Biochemist: The starting design is a 78-residue minibinder against the molybdopterin synthase sulfur carrier subunit from Tissierellia.

Target: MKVEVRYFATLRSKGIKKETIELPNEMQVSELLEKLNIKDEDVAILLVNGIITTSDTIIQDKDTISLFPPVGGG

Starting binder: SVPAMKQLFRLLVATDDIDTHRAIKQAAKSLSRSEIRAFIKYIKAEYKKYEHDDSKKGRNVKKYGRLLIAFLNALLAQ

Predicted structure:
């Protein structure tokens, strides 16, 4: 299955704004983040197909996942 | 949720990022009417706080504040 991951702000550290990732099976967003070496604390807001959700959401084929880091202060 | 939308707005005005602006508009379509009104109230308060602030952040708050208030009011009119 293929998904699109979109990175925002400091999560663009590699200069990549988005990438298509091929996955062997459905999984939680938390499992995807682990494969990408992205720590849970580095993602404050998660969107799946434009909907704010949590990392226990199951990723499906052709999903778009948007990752937003914490804003300092607060 | 409104707290999440506030965090996205703070990120938007700090970064001046068009993709973040688009993501906020997309996420707002899933808010309830009461959540949209709460978000408008928040943006109006931020606009007033930075009304006379000519820094880059202050200009971004006013720019995106006007755009998002117009968009959010349009959602309520549907």
């Amino acid at each position: 299955m293929k998904v699109e991951v979109r990175y925002f702000a400091t999560l663009r550290s590699k200069g990549i704004k988005k990438e298509t990732i091929e996955l062997p099976n459905e999984m939680q967003v938390s499992e995807l983040l682990e494969k990408l070496n992205i720590k849970d604390e580095d993602v404050a807001i998660l969107l799946v197909n434009g909907i704010i959700t949590t990392s226990d959401t199951i990723i499906q084929d052709k999903d778009t996942i948007s990752l937003f880091p914490p804003v300092g202060g607060g | 949720s409104v707290p999440a939308m506030k965090q996205l707005f703070r990120l938007l005005v700090a970064t001046d990022d068009i993709d973040t602006h688009r993501a906020i508009k997309q996420a707002a379509k899933s808010l309830s009417r009461s959540e949209i009104r709460a978000f408008i109230k928040y943006i109006k308060a931020e606009y007033k706080k930075y009304e006379h602030d000519d820094s880059k952040k202050g200009r971004n708050v006013k720019k995106y504040g006007r755009l998002l208030i117009a968009f959010l009011n349009a959602l309520l009119a549907q």

How does it sit?

Structural biologist: The structures and binding changes here are all computed, not measured. In binder helix 1, Ala4 rests on target Ile52, Gln7 on Ile45, Leu8 on Ile45 and Phe68, Arg10 on Val71, and Leu11 on Ala9 and Phe68. In helix 2, Ala23 meets target Phe68, Gln26 meets Gly50, and Ala27 meets Ile52. Beside this largely hydrophobic patch, binder Asp17 and Asp19 form salt bridges with target Arg12.

Biochemist: Call the best design so far the parent. What is your verdict on Q7M+R22N?

Structural biologist: Neutral; predicted binding is flat, so the parent stays. Binder Met7 lies against target Ile45 as glutamine does, with no evident benefit from being greasier. Position 22, in helix 2, has no stable target contact either way.

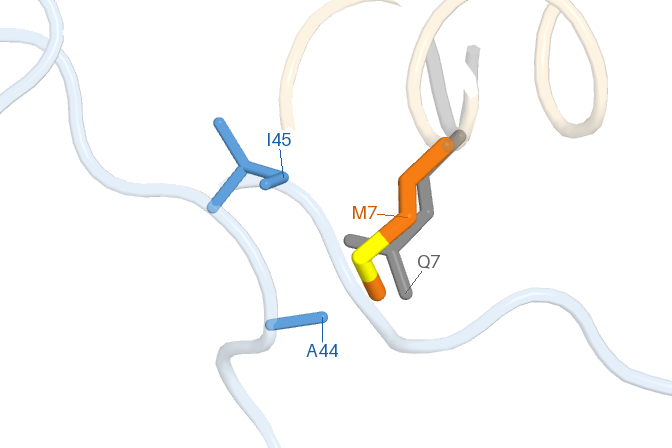
Q7M beside target Ala44 and Ile45, with the old side chain gray, the new one orange and target residues blue. Only one of the repeated predictions is pictured each time, with dashes for its possible hydrogen bonds; the description keeps to bonds found in a majority of the models.

Biochemist: Is binding lower or higher after S30I?

Structural biologist: Much lower, by prediction. In helix 2, binder Ser30 only grazes target Ile51, whereas isoleucine packs against it. Binder Leu11 also gains target Pro69, but Gln26 loses target Gly50. The branched side chain may shift how the helices sit.

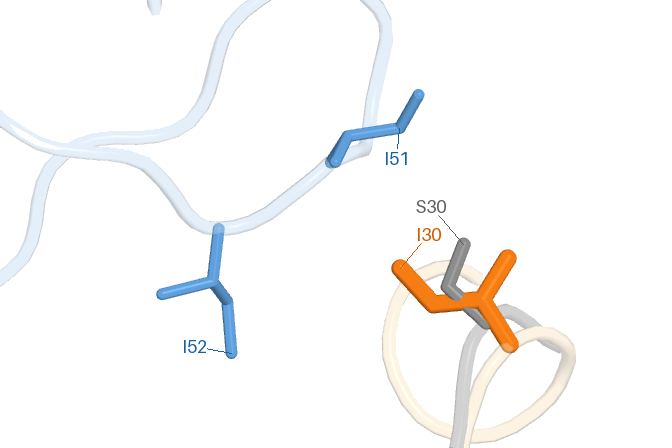
S30I beside target Ile51 and Ile52.

Biochemist: How would you classify A74S?

Structural biologist: Affinity-enhancing in the model, and this variant becomes the parent. Neither alanine nor serine at this helix 4 position steadily touches the target, so the contacts don't explain the gain.

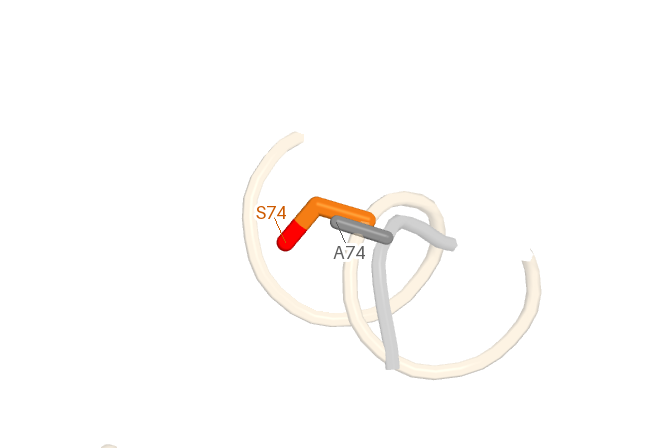
A74S, with no target residue close enough to draw.

Biochemist: Is L11V expected to keep, gain or lose binding?

Structural biologist: Likely to lose a great deal. The parent's Leu11 reaches target Phe68 and Val71; valine keeps only Val71. Binder Thr20 also replaces Ala23 against Phe68. Leucine's extra length seems necessary to cover that aromatic ring from helix 1.

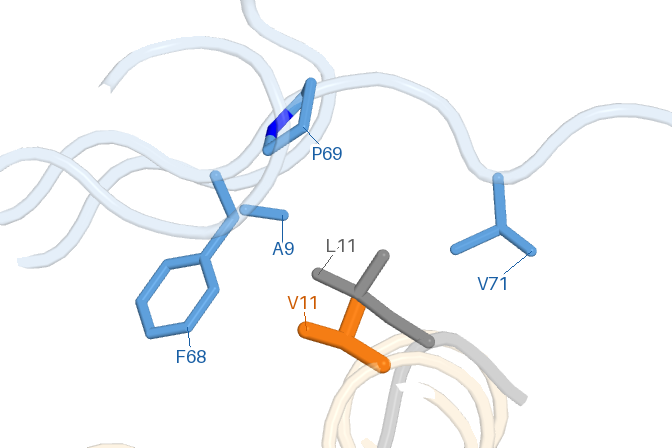
L11V with target Ala9, Phe68, Pro69 and Val71.

Biochemist: What's the likely effect of G65A?

Structural biologist: Likely no real change, and the swap isn't kept. Alanine generally suits helices better than glycine, but neither engages the target from this spot in helix 4.

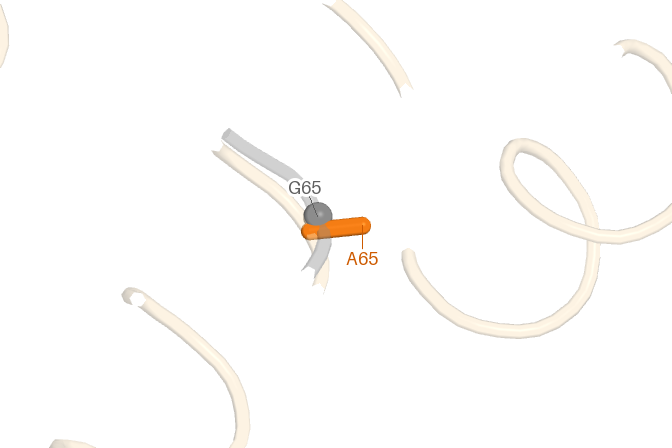
G65A, with no target residue within drawing range.

Biochemist: What verdict would you give S1F+A4W?

Structural biologist: Strongly unfavourable; predicted binding goes down. Binder Ser1, in the terminal loop, brushes target Ile52, while phenylalanine finds no lasting contact. Binder Trp4 sits on Ile52 as alanine does, but may be too bulky there. Neither swap can be blamed individually.

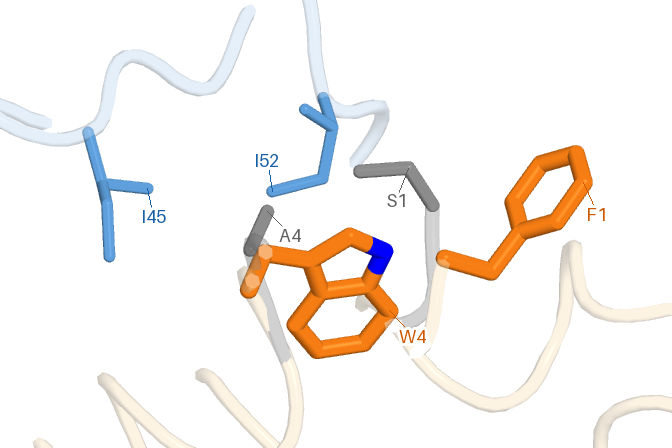
S1F+A4W near target Ile45 and Ile52.

Biochemist: Does D19W leave binding lower or higher?

Structural biologist: Far lower in the model. Binder Asp19, in helix 2, packs against target Phe8 and pairs with Arg12. Tryptophan merely skims those two and target Lys17. Losing both the charge pairing and the close fit probably explains the drop.

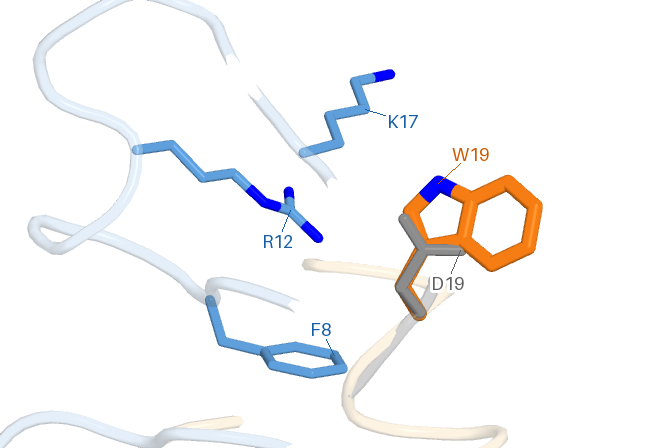
D19W with target Phe8, Arg12 and Lys17.

Biochemist: Is L8Y affinity-enhancing, affinity-reducing or neutral?

Structural biologist: Predicted to be sharply affinity-reducing. Binder Leu8 nestles against target Ile45 and Phe68, both on strands. The tyrosine variant cannot be placed reliably, so its contacts are unknown; a larger ring with a polar hydroxyl may fit that hydrophobic site poorly.

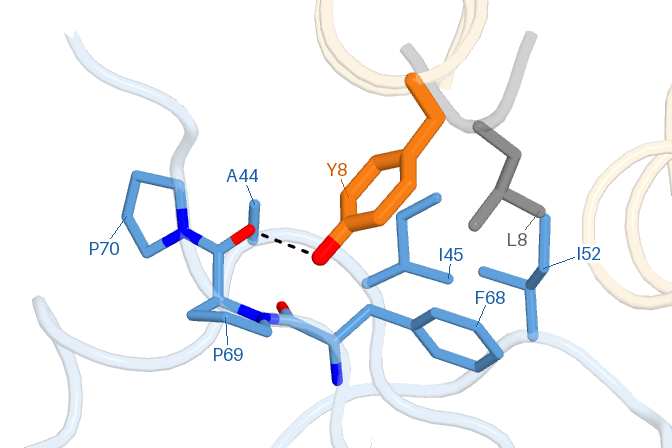
L8Y with nearby target residues including Ile45, Ile52 and Phe68.

Biochemist: Should S1M+A14L keep, gain or lose binding?

Structural biologist: It is likely to gain, and becomes the parent, retaining A74S. Binder Met1 settles onto target Ile52, which serine only brushes. In helix 1, Leu14 lightly touches target Val71, where alanine has no steady contact. Extra hydrophobic coverage may help, but the credit can't be divided between the swaps.

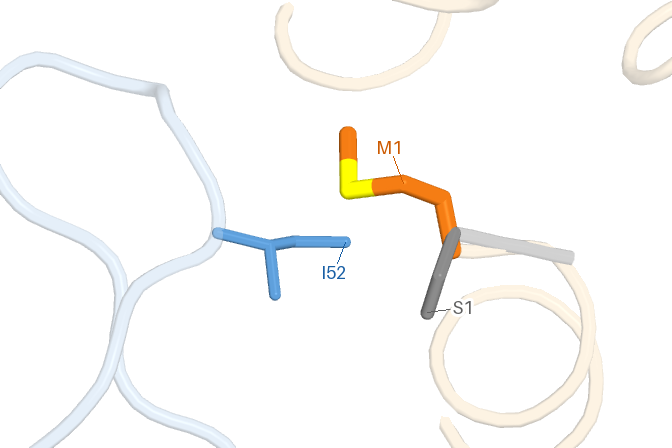
S1M beside target Ile52.

Biochemist: What would you expect from M1S+Q26E?

Structural biologist: Likely a loss in binding. Returning binder position 1 to serine reduces its packing on target Ile52 to a glancing touch. Binder Glu26 keeps glutamine's contact with target Gly50, but brings a charge with no evident partner. Either swap could be responsible.

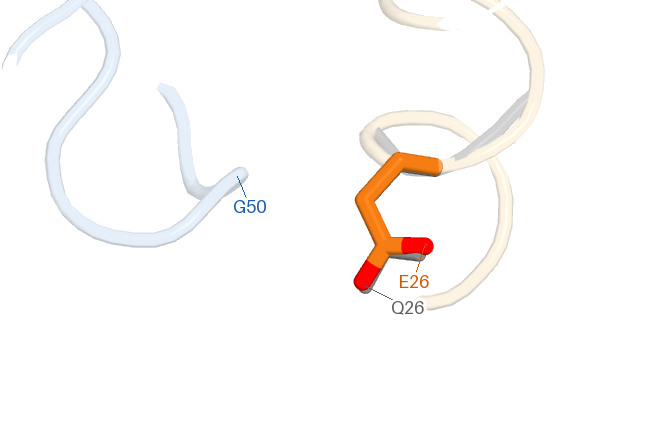
Q26E beside target Gly50.

Biochemist: Your verdict on A23F+A27Q?

Structural biologist: Very unfavourable; computed binding falls steeply. These helix 2 alanines lie against target Phe68 and Ile52, respectively, and the variant has no dependable bound arrangement. I infer that the helix approaches too closely for one or both larger side chains.

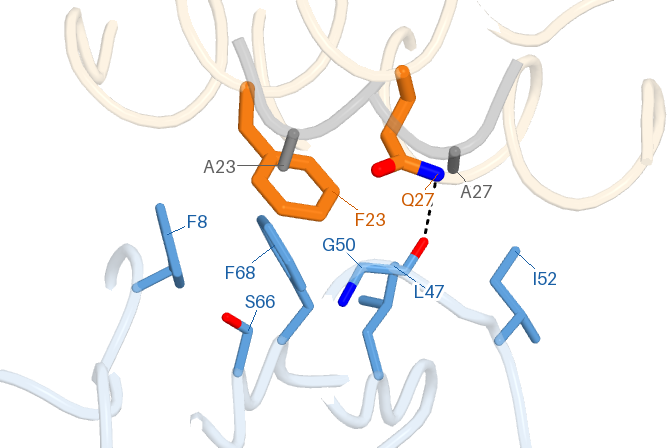
A23F+A27Q with target residues including Phe8, Leu47, Ile52 and Phe68.

Biochemist: Is binding lower or higher with L8S+A27G?

Structural biologist: Predicted to be far lower. Binder Leu8 covers target Ile45 and Phe68, and Ala27 covers Ile52; with both trimmed, the binder's placement is uncertain. Serine gives up hydrophobic surface, while glycine removes a methyl group and may loosen helix 2. Both could matter.

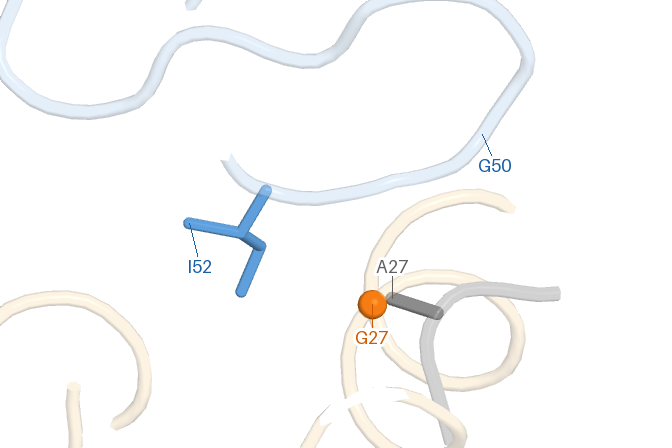
A27G near target Gly50 and Ile52.

Biochemist: How do you classify H21F?

Structural biologist: Neutral in the model, so the parent stands. Although binder position 21 belongs to helix 2, neither histidine nor phenylalanine makes a persistent target contact there.

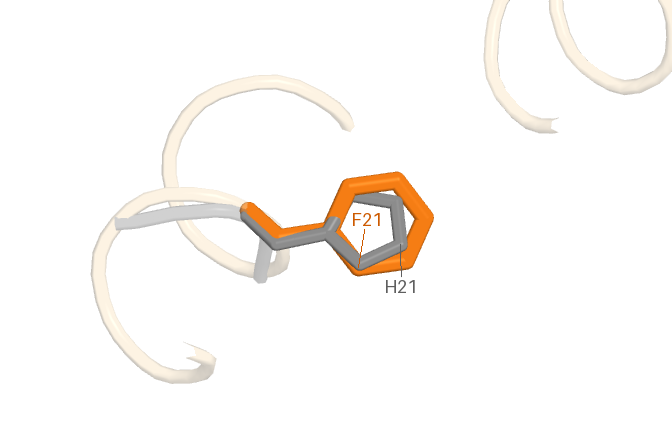
H21F, with no target residue near enough to show.

Biochemist: Is R10I expected to keep, gain or lose binding?

Structural biologist: Likely to keep it, without replacing the parent. Both side chains lean on target Val71 from helix 1. That suggests the contact uses arginine's hydrocarbon stem, which isoleucine can mimic, and doesn't need its charge.

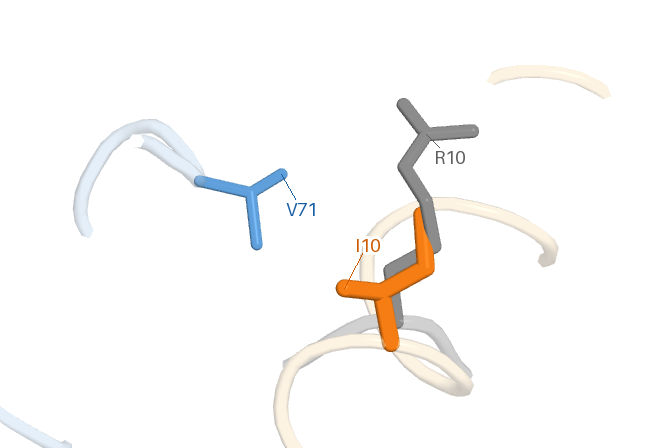
R10I beside target Val71.

Biochemist: What's the likely effect of M5I+L8N?

Structural biologist: Likely a large loss. In the parent's helix 1, Met5 contacts target Ile52, and Leu8 contacts Ile45 and Phe68. No trustworthy pose emerges for the variant. Polar asparagine seems ill suited to that surface, consistent with the other Leu8 replacements, though isoleucine's branching at position 5 could contribute.

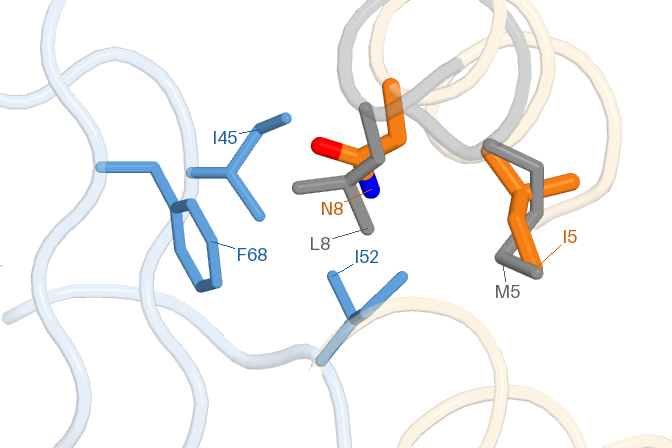
M5I+L8N with target Ile45, Ile52 and Phe68.

Biochemist: What verdict does M1R+Q7S get?

Structural biologist: Neutral; modelled binding is flat, and the parent stays. Binder Arg1 only grazes target Ile52, where methionine packs. Ser7 preserves glutamine's contact with target Ile45, and binder Arg10 loses target Val71. So Met1's packing appears dispensable, at least alongside Q7S.

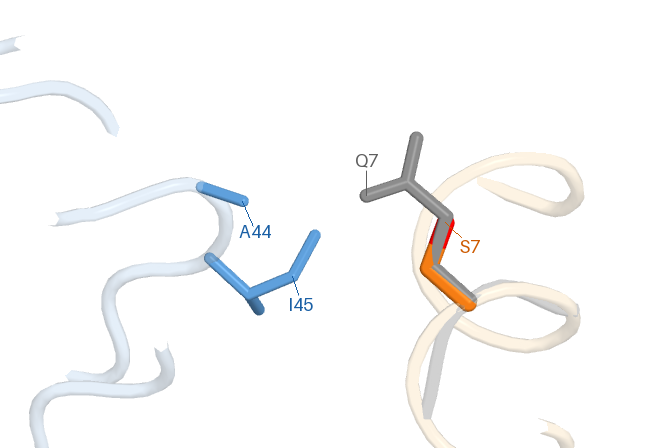
Q7S beside target Ala44 and Ile45.

Biochemist: Is binding lower or higher after A70P?

Structural biologist: Neither; the prediction is essentially the same, and the swap isn't kept. Proline can disrupt a helix, but this helix 4 position makes no steady target contact with either residue.

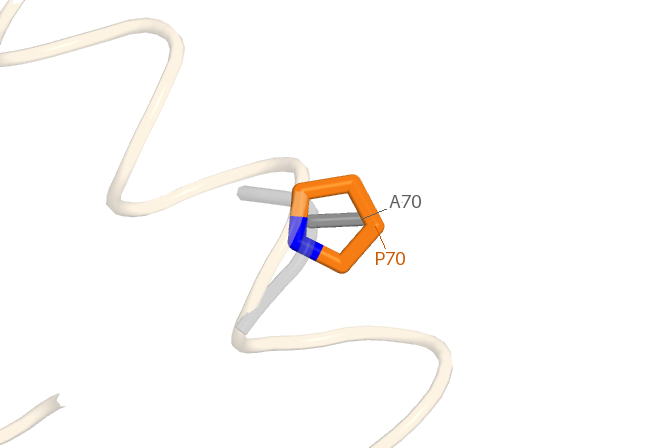
A70P, with no target residue close enough to appear.

Biochemist: Which design comes out best overall?

Structural biologist: The one carrying S1M+A14L+A74S. It is predicted to bind far better than the start, with a confidently modelled interface.

Its sequence: MVPAMKQLFRLLVLTDDIDTHRAIKQAAKSLSRSEIRAFIKYIKAEYKKYEHDDSKKGRNVKKYGRLLIAFLNSLLAQ

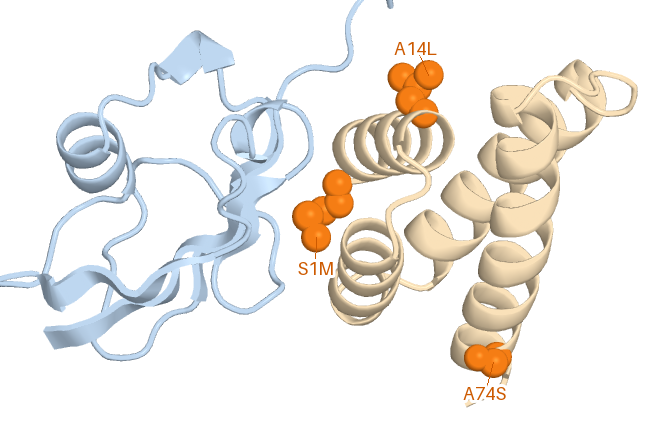
The whole final complex, with the target pale blue, the binder pale orange and side chains that differ from the start as orange spheres.

Biochemist: So what does this target want from a binder?

Structural biologist: The predictions favour closely fitted hydrophobic coverage of target Ile45, Ile52 and Phe68. That means leucines at binder positions 8 and 11 and probably alanines at 4, 23 and 27, although those alanines change only in paired swaps. They also favour Asp19 opposite target Arg12; binder Asp17 pairs with the same arginine but is never varied.

At the binder's edges, Met1 and Leu14 help as a pair, while positions 7 and 10 tolerate some variety. Ser74 helps for reasons the contacts don't reveal. The predictions argue against shortening Leu11, putting polar residues at 8, trading Asp19's charge for bulk, or placing isoleucine at 30. Additional contact alone doesn't ensure better predicted binding.